The starting design is a 64-residue minibinder against a DUF6516 family protein from Rummeliibacillus, possibly just one domain of it. Every structure and binding effect described here is computed, not measured.

Target: MNVVQQQRISEIQRLFEENLDVFDRKNPLMVKIKAKGISKVVATLPLINHPKYSATILNISETLDDDGEITSYHYGWELSQEVEKLSKQRRHITAYGNEDHSGPPMFEKDQYHHHHIPYDPAKRQHTNVKNLETVIEILKKYIVEGKIYNQSHLF

Starting binder: STEHRITLGGFLAIIREGDNGIFVYFLIEDDDDDDEEDEEEEEIERELLRRALAIMERLRRRRQ

Computed backbone of the complex, before any changes:
């Protein structure tokens, strides 16, 4: 495990510990953190039950450069594995990530997006949401206030 | 914050003492393990959790 991965894992742990109004601490086995290769960190953090979706999770995937800067990320709000088995449909509620969808790299202008699940995973909207902390603040509105995801919610 | 690390059967648990209490995390360093959870792996994880909770209890008593 690389030093930049260790530092990022510690930061993810801190974010979990500081946001217990969003994250569910009851079962430590539901908190999964993985270091992949020398540059990637993935995590699954359980959320407090939502009034409509029940148990959900935040899936985190981040790729780091040698300086510890995040070069690629995906933050998915998803049904828990248990709830997904019961529904047998549409696991993803929404997600935020950066992917290169433009043509030649020199013309890339907007690499940030989110996509709507369960509507159409091929449809994506531009977003200013660029980091994990902002995603957690958005999830607080849904988890704490009990809001239902709506594709017209602009963040 | 301070942390303690314990390992059992290739699994790692981190017991982390922070401002909002003491937390346990399971850390995995290999990426191909997700589809091979069996009874032996589940037993190892439960035993690792039991050991981590014992450390947590000792740390809580020290803070009082």

The binder lays its third strand along a target strand, with F26 and I28 making backbone hydrogen bonds to target I33 and A35. Binder F23 and Y25 rest against the target helix carrying Q13, F16 and E17, and binder R16 forms a salt bridge with that E17. From the binder's helix, E45 pairs with target K32 and L49 touches the target loop at P28 and L29. This design is the first parent sequence.

The predicted binding change for F23L+V24L is a decrease. Binder F23 covers target F16, E17, L20 and R25, whereas leucine reaches only F16 and E17. Position 24 still touches target P28. Losing the broad ring may be the cost, though the two mutations are not separated.

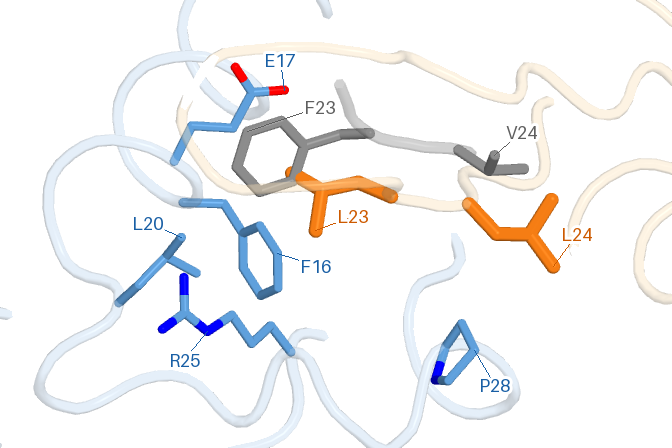
F23L+V24L beside target F16, E17, L20, R25 and P28, with old side chains in gray, new ones in orange and target residues in blue. Dashes in these pictures mark polar contacts in a single prediction; only those that persist from model to model count as bonds in the text.

The R16I+N20V mutant is predicted to bind far more weakly than the parent sequence, and it has no reliable docked structure. Two hydrophobic side chains replace polar links to target E17: the salt bridge from R16 and a hydrogen bond from N20 to the E17 backbone.

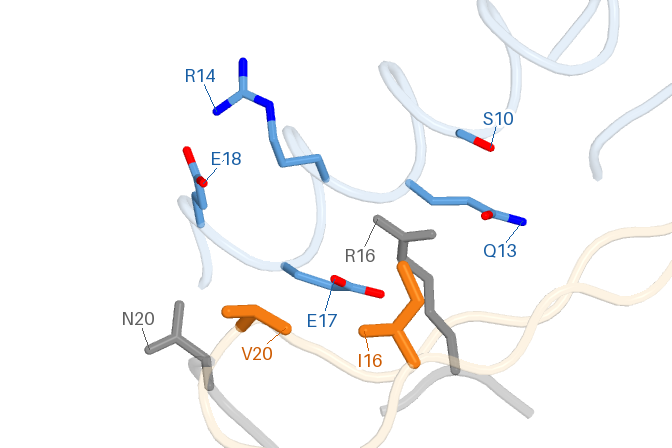
R16I+N20V laid onto the earlier design's pose, with target S10, Q13, R14, E17 and E18.

Introduced into the binder, F26L improves predicted affinity. The phenylalanine leans on target P28 and L29, while leucine lies against K32 and has backbone hydrogen bonds to V31 as well as I33. Further along, binder D30 pairs with target A35 and binder E29 engages target M1. The smaller side chain seems to let the strands zip together further. F26L joins the parent sequence.

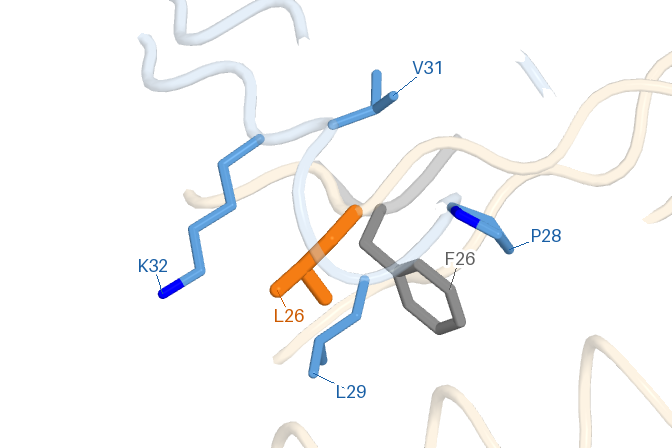
F26L with target P28, L29, V31 and K32.

What L26K+E29D does to predicted binding is weaken it. Lysine only grazes the target strand, the shorter aspartate lets go of target M1, and backbone bonds to target A35 and G37 disappear. A positive charge beside target K32 may be unwelcome, but either mutation could loosen the pairing.

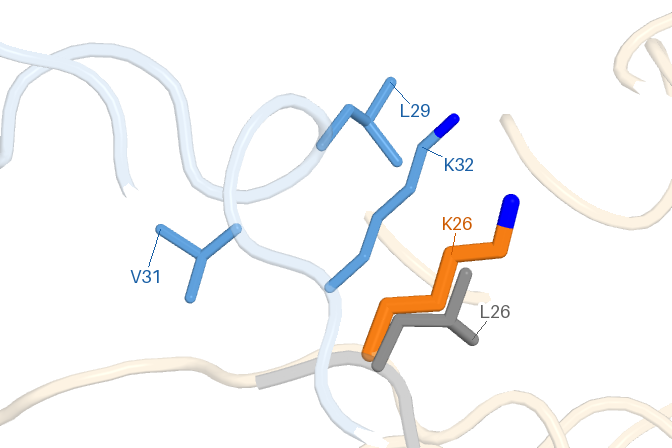
L26K with target L29, V31 and K32.

For R16M+L49K, the computed change is a large drop in binding. Methionine cannot form the salt bridge and hardly reaches target E17, and binder N20 loses its bond to that residue too. K49 keeps target L29 but gives up P28, so both contact patches suffer.

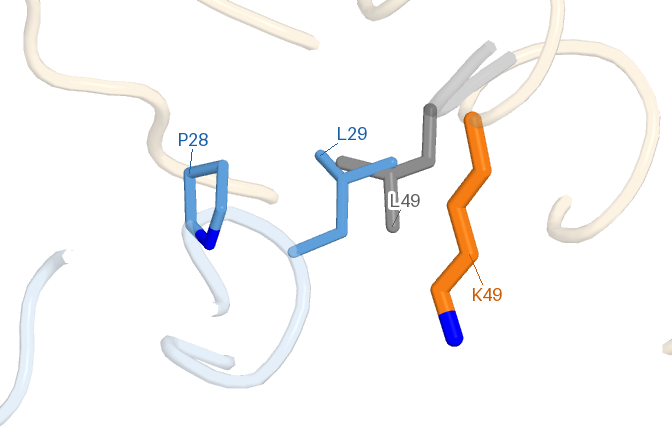
L49K with target P28 and L29.

F23N+L49M is expected to bind much more weakly than the parent sequence, with no dependable pose. A small polar asparagine is probably a poor substitute for a ring covering target F16 and L20. Methionine looks the milder swap, though its share is unknown.

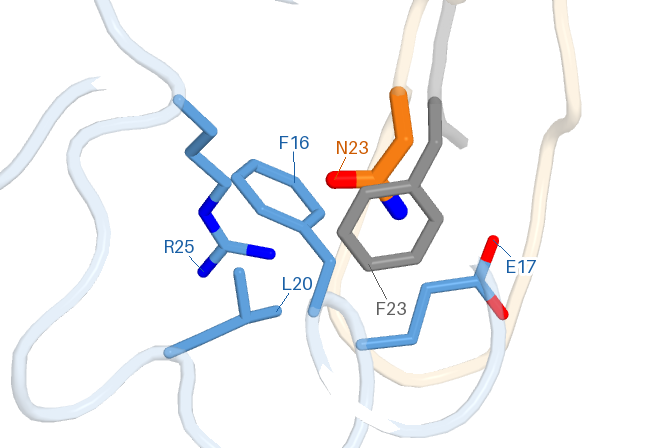
F23N with target F16, E17, L20 and R25.

With D35E in the binder, modelled affinity is conserved. The aspartate's salt bridge to target K36 goes, and glutamate finds no lasting partner. That bridge, made from an acidic and probably mobile loop, apparently contributes little. The parent sequence stays unchanged.

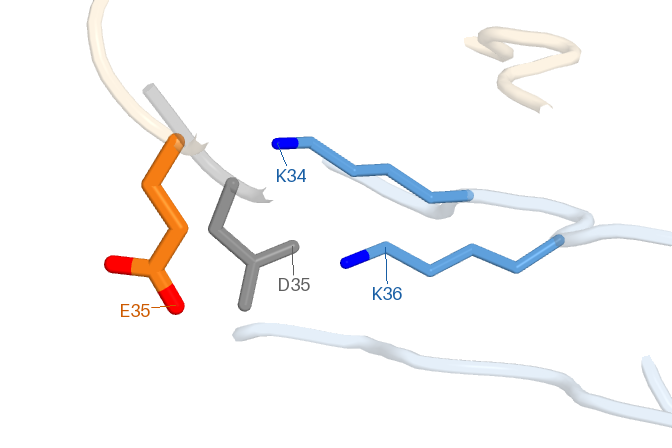
D35E with target K34 and K36.

D31E+D35K leaves predicted binding about where it is, and is not kept. Binder D31 only brushes target G37, and neither new residue holds on to the target. Even a charge reversal at 35 is tolerated, which again suggests a peripheral loop.

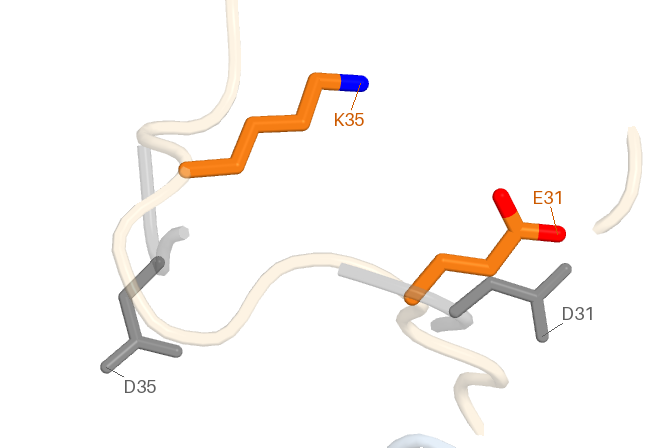
D31E+D35K, with the old binder laid onto the new pose and no target residue near enough to draw.

The predicted effect of R16E is a large decrease in binding, and the complex can no longer be placed with confidence. This single mutation puts a negative charge opposite target E17, plausibly turning attraction into repulsion. It shows that position 16 matters by itself.

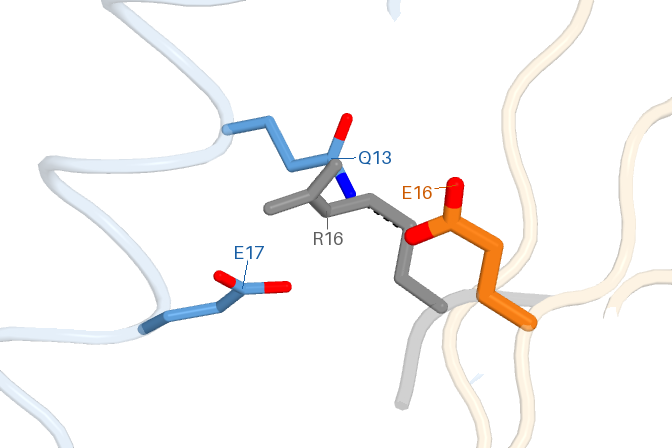
R16E with target Q13 and E17.

The R16V+D35N mutant is expected to bind far more weakly than the parent sequence, and it too lacks a trustworthy pose. The charges that pair with target E17 and K36 are both removed. Since position 35 tolerates other substitutions, the missing arginine is the likelier cause.

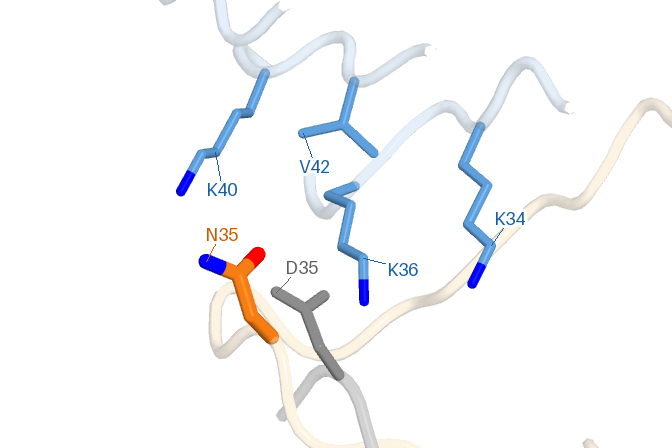
D35N with target K34, K36, K40 and V42.

Putting R16N+Y25Q into the binder badly compromises computed affinity, leaving no credible binding mode. Binder Y25 normally packs against target Q13, F16, E17 and V31 while hydrogen bonding to E17 and the Q13 backbone. Glutamine lacks that flat surface, but losing R16 could explain the result alone.

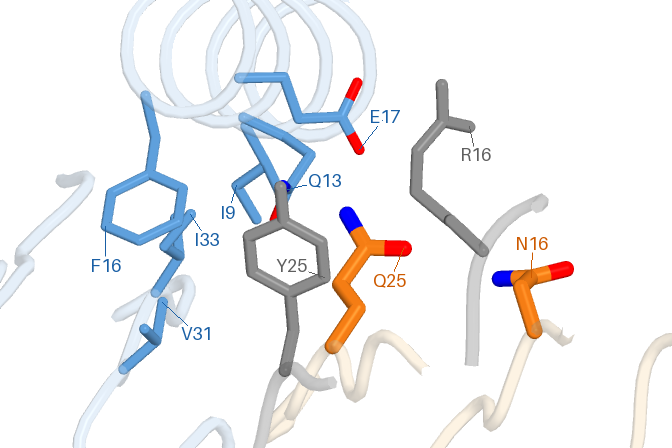
R16N+Y25Q with target I9, Q13, F16, E17, V31 and I33.

L26F+L53R weakens predicted binding. The restored phenylalanine keeps the backbone bonds to target V31 and I33, so broken strand pairing is not the explanation. Arginine gives up the leucine's contact with target P28 and only skims L29. Undoing a favorable mutation probably contributes, and R53 may add to the loss.

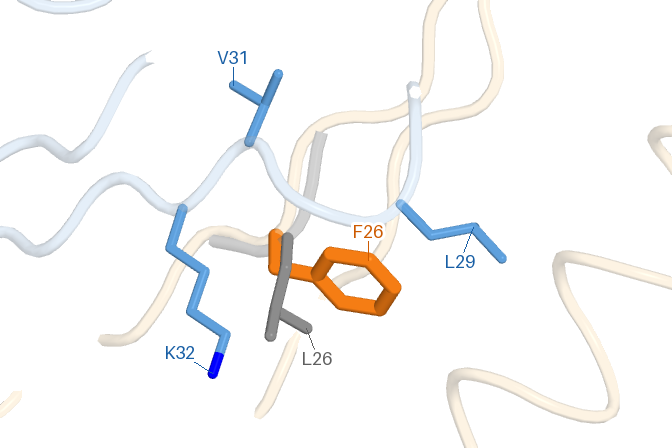
L26F with target L29, V31 and K32.

The modelled binding change for V24A+L27I is an increase. Alanine drops the valine's contact with target P28 and sits lightly by L29 and V31, while isoleucine keeps target I33 and adds I9. Isoleucine's branched shape suits a strand, and alanine may ease the approach, but neither is tested alone. Both enter the parent sequence.

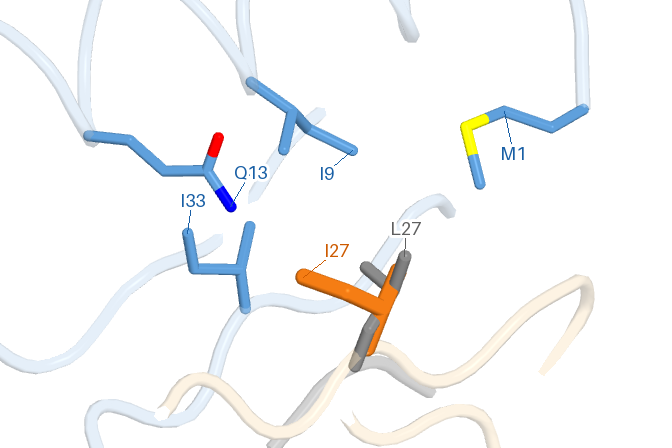
L27I with target M1, I9, Q13 and I33.

The L26W mutant is predicted to bind more weakly than the parent sequence. Tryptophan retains the backbone bonds and the contact with target K32, yet binder E45 loses its salt bridge to that lysine. The bulky ring may crowd the site, consistent with leucine also outperforming phenylalanine.

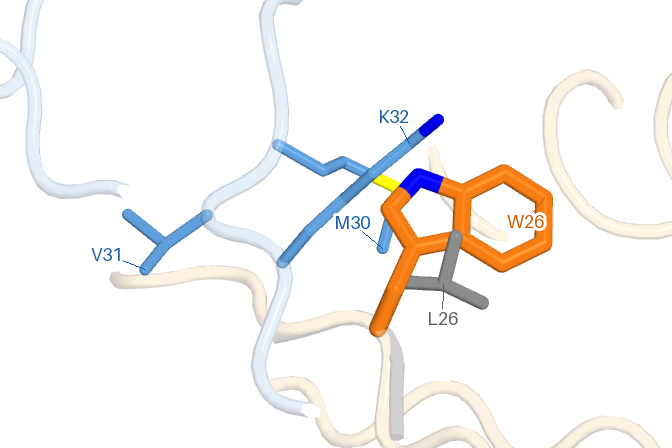
L26W with target M30, V31 and K32.

Introducing D31G gives an essentially unchanged predicted affinity. The aspartate has no lasting target contact, and glycine gains a backbone bond to target A35, while binder I27 slips off target I9. These shifts may cancel, and the mutation is not carried forward.

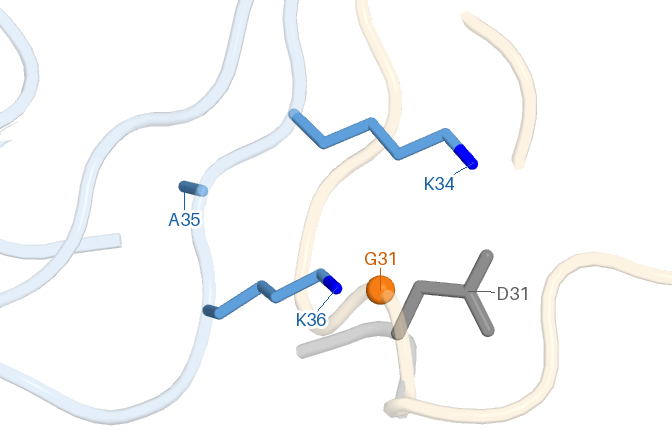
D31G with target K34, A35 and K36.

What L26P+I27L does is sharply weaken computed binding, with no convincing complex left. Proline lacks the amide hydrogen needed for pairing at a position that bonds to target V31 and I33. It is the obvious suspect, since leucine at 27 is accommodated in earlier parent sequences.

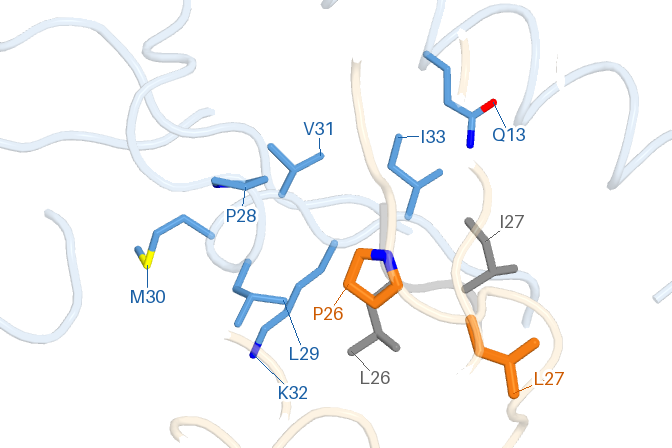
L26P+I27L with target Q13, P28, L29, M30, V31, K32 and I33.

For Y25M+L53M, the prediction is a large decrease in binding and an unresolved pose. Methionine at 25 offers neither the ring that lies on target F16 and V31 nor the hydroxyl for hydrogen bonding. With R16 intact this time, the case for tyrosine is stronger, although L53M also alters a contact with target P28.

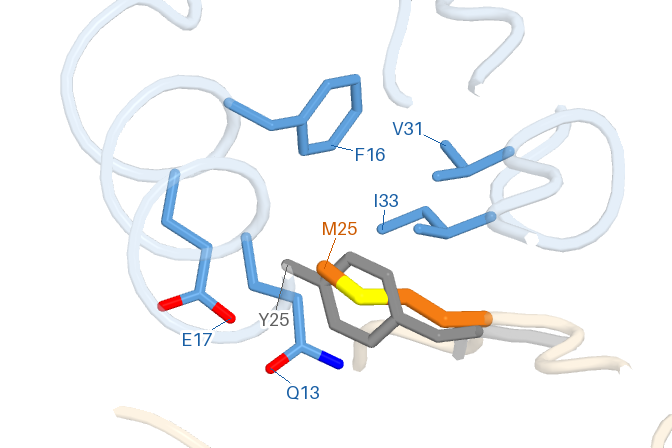
Y25M with target Q13, F16, E17, V31 and I33.

The D35E+L53E mutant is predicted to bind more strongly than the parent sequence. Position 35 has no steady target contact before or after. Position 53 shifts from target P28 to L29, binder M56 joins it there, and binder Y25 adds target I33. D35E was neutral in an earlier parent, which points to L53E, perhaps through a reseating of the helix, though the contacts do not explain why an acid should help. Both mutations are kept.

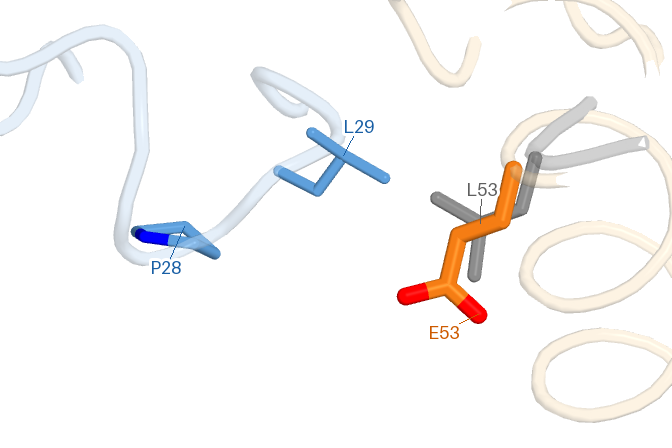
L53E with target P28 and L29.

Added to the binder, L8K+D31G lowers predicted affinity. Position 8 stays out of steady contact and position 31 still just grazes target G37, yet the contacts of Y25 with target I33 and E53 with target L29 vanish. D31G was neutral earlier, so L8K may disturb the binder's own fold, but that is a guess.

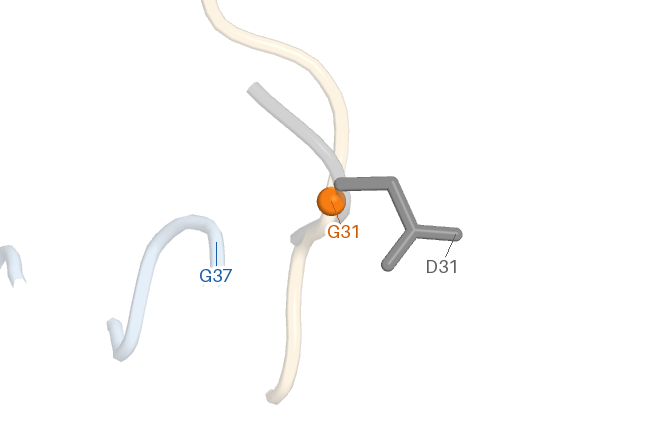
D31G with target G37.

The best design overall carries V24A+F26L+L27I+D35E+L53E. It has a confidently modelled interface and is predicted to bind far better than the starting design.

Final binder: STEHRITLGGFLAIIREGDNGIFAYLIIEDDDDDEEEDEEEEEIERELLRRAEAIMERLRRRRQ

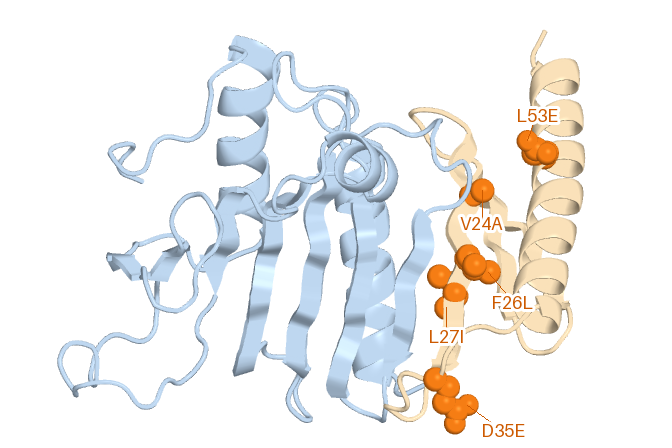
The whole final complex, with the target in pale blue, the binder in pale orange and side chains that differ from the start as orange spheres.

The predictions favor a binder that pairs a strand with this target from V31 through G37, using the backbone of binder positions 24, 26, 28 and 30. Leucine suits position 26, where aromatics do worse, as do the mutants containing lysine or proline. Alanine at 24 and isoleucine at 27 are favored as a pair.

Against the target helix, the predictions favor arginine at binder position 16 for target E17, since every mutant lacking it fares far worse. They favor N20 and the aromatic F23 and Y25 too, although that evidence comes from double mutants. On the binder's helix, the favored arrangement has E45 pairing with target K32, and L49, E53 and M56 resting on target L29. Mutants with a positive charge at 49 or 53, or at the more distant position 8, lose ground, always alongside a second mutation. Loop positions 31 and 35 appear tolerant and offer little predicted gain on their own.